Target, the putative type IV secretion lipoprotein VirB7 from Gammaproteobacteria: MKRIIIALSAILVLSGCASTKSVDVMTTEKIAGPKVIAIAGDRGAWVFEIEKRIKKDGFTIKRAVSQQEVTQVVAPGKTATFNEATARYVLNIQGYAPNNKMQRCYGGGYNFDYIDAELVDLVDNKTVFHYSNSGYSEGCQPMSGTIFGDIANILNQAWK

Starting design, an 85-residue minibinder: GYDVEEFEEGGRTFIELTPRPRRDENGRVTAITFFAEPDPDATDPSEWKAYAFLEEDVEEPTEEDRRERRREFWEELEEYLERRR

Predicted starting complex, target first:
Amino acid sequence: MKRIIIALSAILVLSGCASTKSVDVMTTEKIAGPKVIAIAGDRGAWVFEIEKRIKKDGFTIKRAVSQQEVTQVVAPGKTATFNEATARYVLNIQGYAPNNKMQRCYGGGYNFDYIDAELVDLVDNKTVFHYSNSGYSEGCQPMSGTIFGDIANILNQAWK
Amino acid sequence: GYDVEEFEEGGRTFIELTPRPRRDENGRVTAITFFAEPDPDATDPSEWKAYAFLEEDVEEPTEEDRRERRREFWEELEEYLERRR
């Protein structure tokens, strides 16, 4: 009986202490090039909160995301194929926060069911980092979180 | 002109051509970075994988500008490869 109670208590404590925030950084080298990204994925109004923070860190954001293969004659009898994209680095953002008045924050923030942000390097076809979370964003006093700042800070830390 | 750098990343070889900034006839400043990934099984460099990223300071390049820059990249790549031989 004590062993079962201890095991159940440990499970409950671990579950109750678990954070919904997860950050996986897949590279150790910082990006040396220009702070230029494209943003892909969801287009909710809350994406603006992430974009303005990213811009404050000196990033240029490309909204017209494209990735395509282009074939062109480059010399007589020679045709080359180019893998074109709007930017080398793409920030994929996906998330959902209810818009009904019972679940929106008075401060203008959001209560996310989930939010994911993944930075991908299209040359290496590798994830640079992946952020996931749920819950309150900035603007949800007195329960405000740091979701928008987290994403912008992790992105900025990926660059030199 | 282009600055040319050969490097290895993740066990893959790349030749990066980074443009020196310039203005076109309309005063636009554009920069397109090209990478070539040599393929030892290819019979000609035109068969290699190439990448083009549209990096701009001011304005989006026109499709005509992009076609010109792809041609310039090819010429610079071939010139680099001939010097290396």

The site centered on a target strand that includes F82, N83, E84 and A85, which paired with the binder's fourth strand through backbone hydrogen bonds. On one side, the binder's helix lay against the target's V70, Q72, V74, K78 and F82. On the other, the binder's sheet met target loops carrying A87, R88 and V123.

All structures were predicted, and every effect on binding was computed from those models, not measured. Each variant was compared with the template, meaning the best design up to that point. Mutations always refer to the binder.

## Variant 1: F14Y

With F14Y, predicted binding was essentially unaffected. This residue in the second strand rested against the target's V123 as either phenylalanine or tyrosine. The ring apparently supplied the contact and the hydroxyl added little, so the template kept F14.

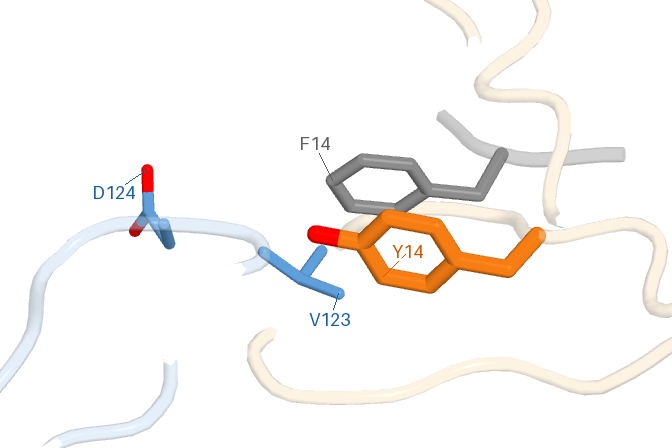
F14Y beside the target's V123 and D124, with the old side chain in gray, the new one in orange and target residues in blue. In every panel, a dashed line is a polar contact in that particular model; a bond that most other predictions lack is treated as absent in the text.

## Variant 2: W48Y and E78Y

W48Y with E78Y was a predicted step back from the template. Loop residue W48 had only grazed the target's T81, while E78, on the helix, had formed a salt bridge with the target's K78. Neither tyrosine held a lasting contact.

The binder shifted, gaining contacts around its E9, G10 and R12, but its D44 also let go of the target's K78. Leaving that lysine without its acidic partners may explain the decline. Both mutations were dropped.

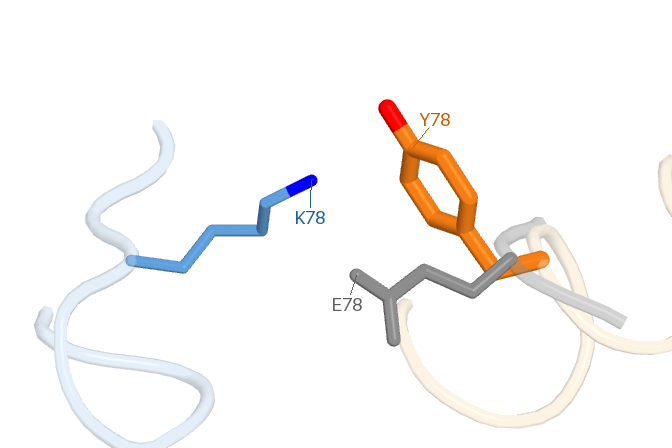
E78Y shown with the target's K78.

## Variant 3: Y51W

For Y51W, the models gave tighter binding. In the pairing strand, tyrosine had lain against the target's N83. Tryptophan kept that contact and also reached V123, suggesting that its larger ring bridged the target's strand and hydrophobic loop. The binder's E55 and E56 picked up contacts with the target's K62 and T60, while its A52 stopped resting against E84. Y51W entered the template.

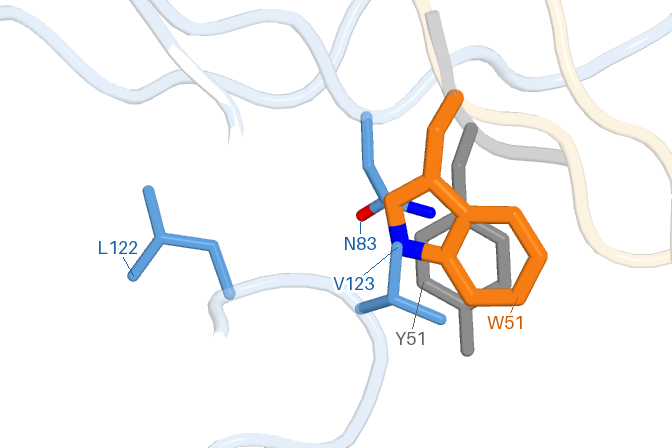
Y51W with the target's N83, L122 and V123.

## Variant 4: G10D and E60F

Placed in the template, G10D and E60F shifted predicted binding unfavorably. G10, in a loop, had just brushed the target's E29. Aspartate formed a salt bridge with the target's K126 but sat close to the acidic E29 and D124, and repulsion may have outweighed the gain. Binder position 60 made no persistent contact with either side chain, though an indirect effect remained possible. Neither mutation was kept.

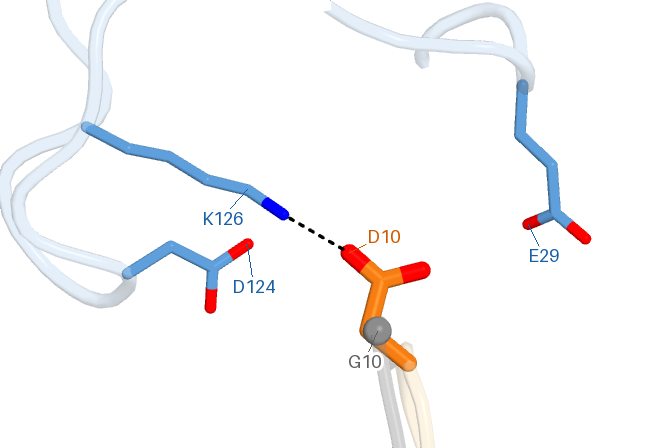
G10D among the target's E29, D124 and K126.

## Variant 5: A50V and W74F

Adopting A50V and W74F was expected to hold the target more tightly. Like alanine, V50 leaned on the target's F82 and hydrogen bonded to N83 through its backbone. On the helix, F74 kept tryptophan's contacts with the target's V74 and K78 and added A75.

Valine favors strands and offers more nonpolar surface, while the smaller ring may have fitted its patch better. Either could account for the gain, and both were carried forward.

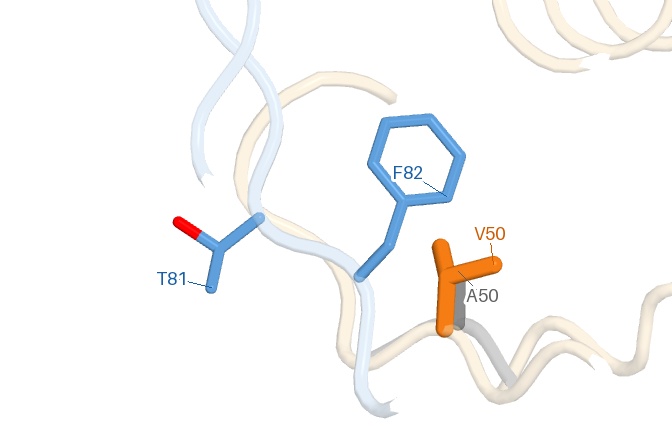
A50V next to the target's T81 and F82.

## Variant 6: R12K

With R12K, predicted binding suffered. Arginine, in the second strand, had made glancing contact with the target's V123 and D124, and lysine only skimmed D124. The charge was unchanged, so arginine's reach or shape may have mattered, but such faint contacts do not really explain the result. R12 stayed.

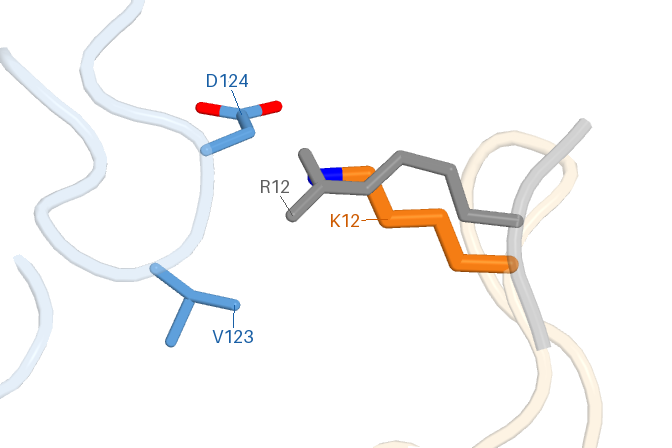
R12K near the target's V123 and D124.

## Variant 7: V50S and F53E

V50S with F53E was a large predicted regression. In the pairing strand, F53 had nestled among the target's A85, A87, R88 and V123. Glutamate kept only the A87 contact and added a hydrogen bond to R88's backbone. S50 still touched the target's F82 but lost some hydrogen bonding to N83, and the binder moved on its site.

Replacing a well-surrounded ring with a charge was the likelier cause, although serine may have contributed. Both were discarded.

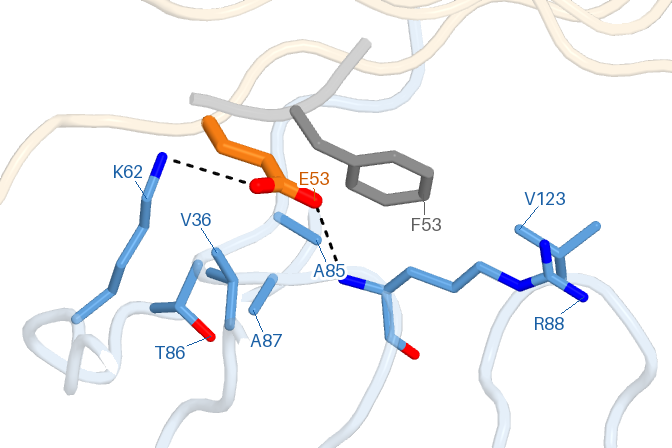
F53E with the surrounding target residues, including A85, A87, R88 and V123.

## Variant 8: E9W

Computed binding for E9W was far weaker. In the first strand, E9 had formed a salt bridge with the target's R88, despite lying near the acidic D121. With tryptophan, the binder could not be placed reliably, so there were no new contacts to interpret. Lost charge, added bulk or both may have been responsible. The template retained E9.

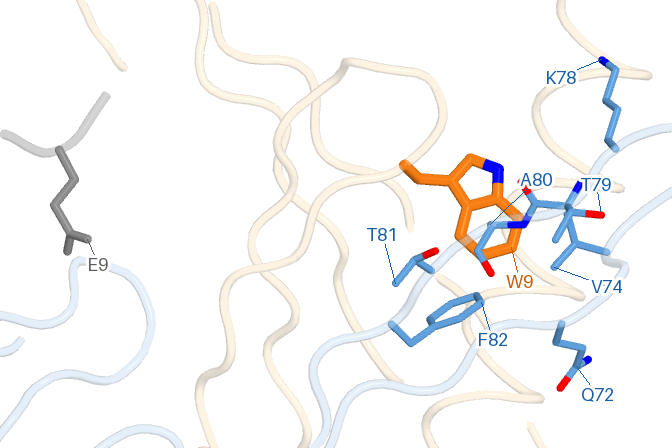
E9W, with the variant overlaid on the earlier design's pose and target residues including Q72, V74, K78 and F82 drawn.

## Variant 9: L17F and F35L

Introduced together, L17F and F35L moved predicted binding in a favorable direction. In the template, F35 in the third strand only grazed the target's R88, whereas leucine settled against V123. Position 17, in the second strand, had no regular target contact before or after, and the binder's E56 lost its hold on the target's T60.

A better fit against V123 was a plausible reason for the gain, but F17 could have helped through the binder's fold. Both joined the template.

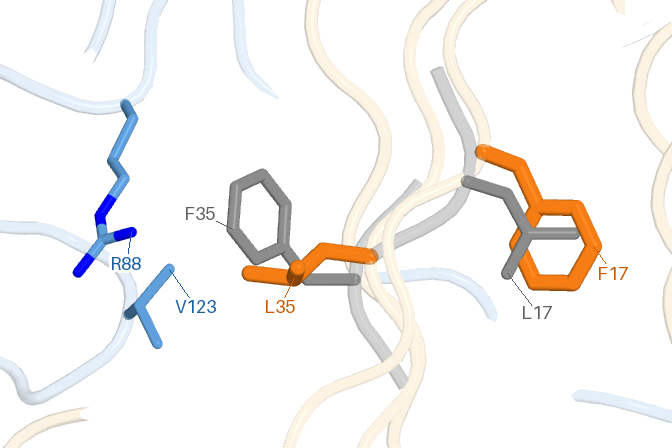
F35L and L17F, shown with the target's R88 and V123.

## Variant 10: S46E and R67Y

With S46E and R67Y, the target was expected to be held about equally tightly. Glutamate turned the light touches of loop residue S46 into firmer contact with the target's K78, T79 and A80, but the binder's D44 lost its salt bridge to K78. These effects may have canceled. On the helix, Y67 met the target's Q72 just as arginine had, backbone hydrogen bond included. The template was unchanged.

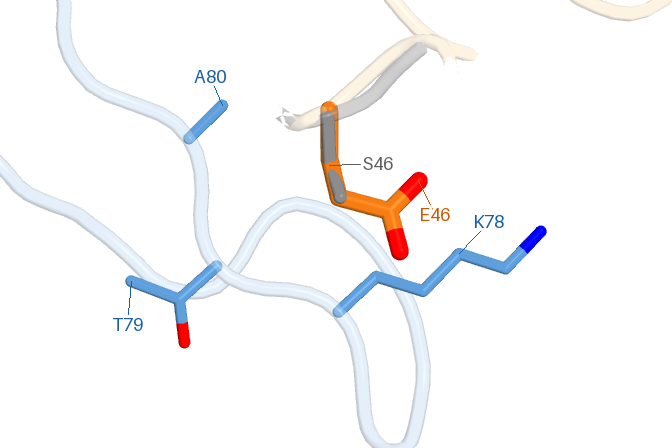
S46E alongside the target's K78, T79 and A80.

## Variant 11: W51N and E55W

With W51N and E55W, predicted binding declined. N51 still touched the target's V123, but a hydrogen bond to N83 replaced the ring's packing. Loop position 55 only skimmed the target's K62 with either residue.

The binder's K49 gained a hydrogen bond to the target's V123, while its V50 and L54 lost backbone hydrogen bonds to N83 and T86. This fitted the idea that a large ring at 51 supports the pairing strand, though the mutations were not separated. Neither was kept.

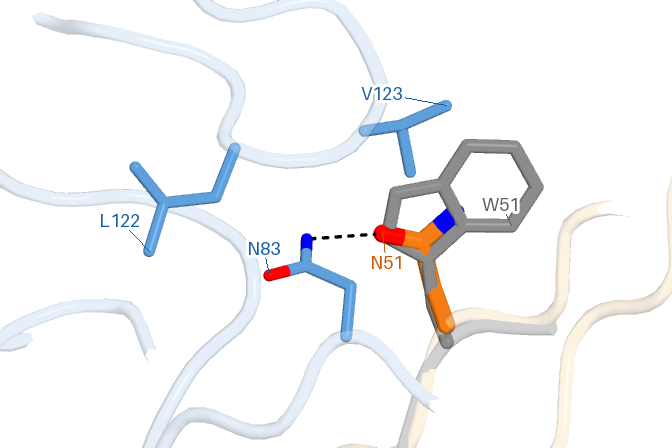
W51N with the target's N83, L122 and V123.

## Variant 12: R12F and A52Q

R12F with A52Q fell far behind the template in predicted binding. F12 lost arginine's faint contacts with the target's V123 and D124. Q52 kept the backbone pairing with the target's N83 and A85 and added contact with E84, but the binder's L54 lost its backbone bond to T86.

Glutamine may have crowded the paired strands, and R12K had already suggested that position 12 was sensitive. The contacts did not account for so large a drop. Both mutations were rejected.

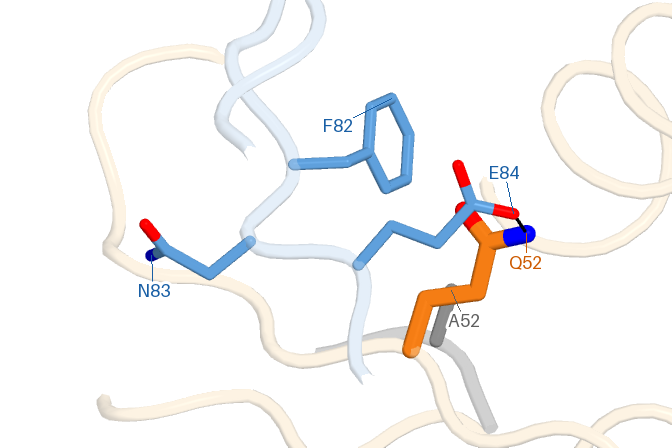
A52Q beside the target's F82, N83 and E84.

## Variant 13: E9D and R71Q

The calculation for E9D with R71Q pointed to weaker binding. Aspartate kept the negative charge but lost the salt bridge to the target's R88, and lay near the acidic E29 and D124. It was probably too short to do glutamate's job.

On the helix, R71 had only brushed the target's Q72 and V74. Glutamine rested on that valine and hydrogen bonded to its backbone, while the binder's F74 lost contact with the target's A75. The pair was not adopted.

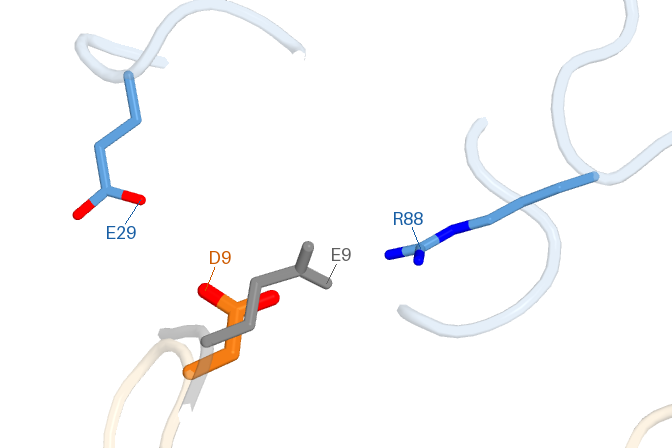
E9D with the target's E29 and R88.

## Variant 14: L35V and E78L

Added to the template, L35V and E78L changed predicted binding for the worse. V35 still touched the target's V123, but L78 could not replace glutamate's salt bridge to the target's K78. The binder's W51 gained a hydrogen bond to the target's L122, and its L54 lost one to T86.

The missing salt bridge was a likely cause, echoing E78Y, although both substitutions came with a second mutation. L35 and E78 stayed.

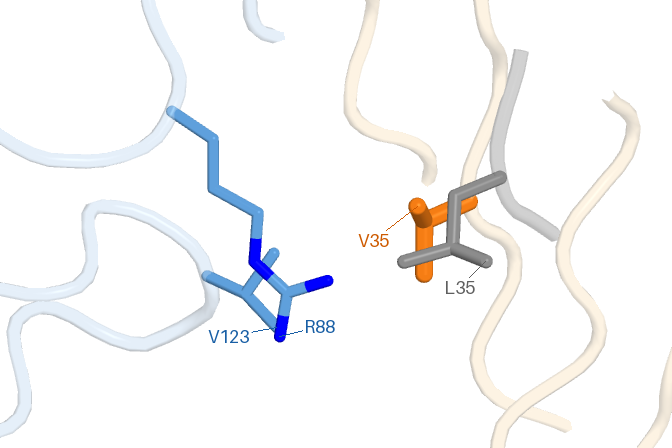
L35V near the target's R88 and V123.

## Variant 15: E8T

Were E8T adopted, the expected hold on the target would be about the same. Neither side chain at this first-strand position engaged the target consistently. The binder's E56 regained its contacts with the target's T60, to no evident benefit, and the template kept E8.

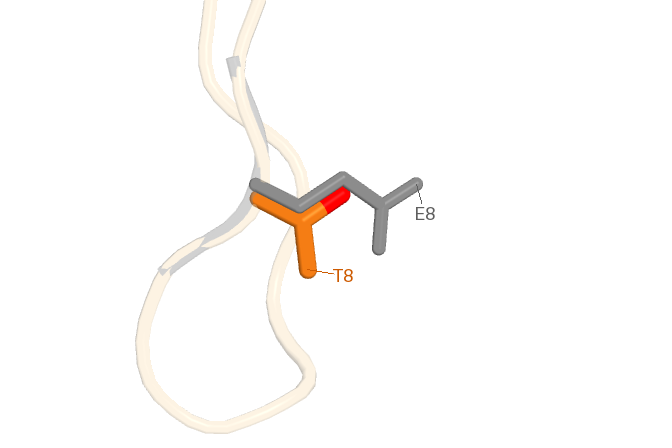
E8T, with no target residue close enough to be drawn.

## Variant 16: D44N

With D44N, predicted binding barely moved. This loop aspartate had lain against the target's K78 in a salt bridge, and neutral asparagine only grazed the lysine. That bridge seemed dispensable, perhaps because the binder's E78 still supplied one. D44 was left in place.

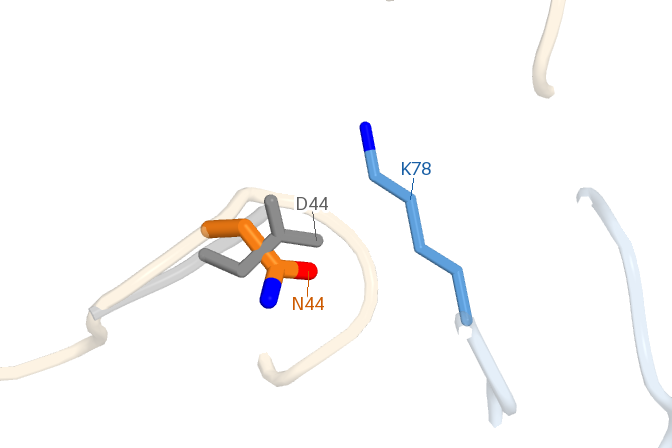
D44N beside the target's K78.

## Variant 17: R67A

R67A came out level with the template in predicted binding. Alanine lost arginine's packing against the target's Q72 but kept the backbone hydrogen bond to it, and the binder's L54 lost its bond to the target's T86. Together with R67Y, this suggested that the side chain at 67 mattered little. The mutation was not taken up.

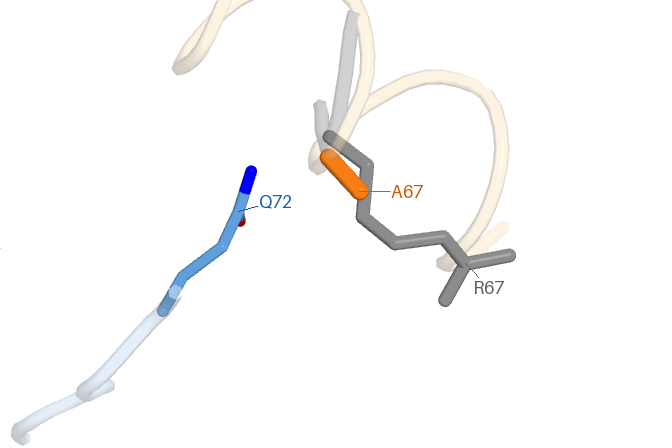
R67A with the target's Q72.

## The final design

The best design was variant 9, which carried L17F, F35L, A50V, Y51W and W74F. It was predicted to bind far better than the starting design, and its interface was modeled with confidence.

Final sequence: GYDVEEFEEGGRTFIEFTPRPRRDENGRVTAITFLAEPDPDATDPSEWKVWAFLEEDVEEPTEEDRRERRREFFEELEEYLERRR

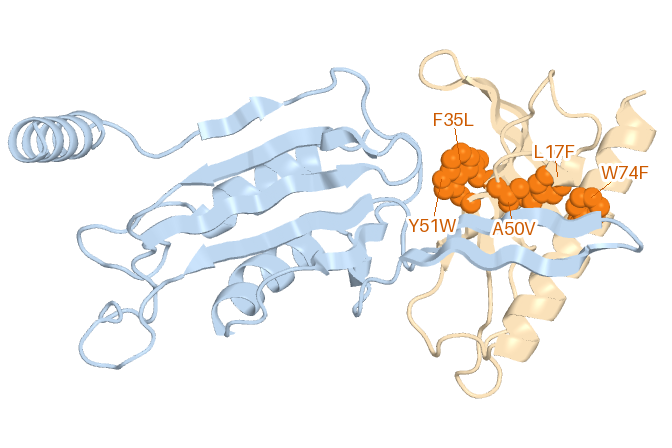
The whole final complex, with the target in pale blue, the binder in pale orange and the side chains that differ from the start as orange spheres.

## What the target wants

The predictions favored a binder strand, residues 50 to 54, paired with the target's backbone from N83 to T86 and flanked by nonpolar side chains. Tryptophan at 51, spanning the target's N83 and V123, was the one gain isolated by a single mutation. The best design also had valine at 50, a small residue at 52 and phenylalanine at 53 against the target's A85, A87, R88 and V123. An aromatic ring at 14 and leucine at 35 covered V123 further.

On the other side, the binder's F34, R70 and F73 met the target's F82, with R70 also bonding to Q72 and E84, although these positions were never varied. The binder's F74 lay against the target's V74, A75 and K78.

At the edges, the models favored glutamate at 9 to reach the target's R88, glutamate at 78 for the target's K78, and arginine at 12. Positions 8, 44 and 67 tolerated the changes tried. The predictions argued against replacing E9 or R12 and, less firmly because the mutations came in pairs, against removing E78, putting an acid at 10, enlarging 52 or swapping the rings at 51 and 53 for polar side chains.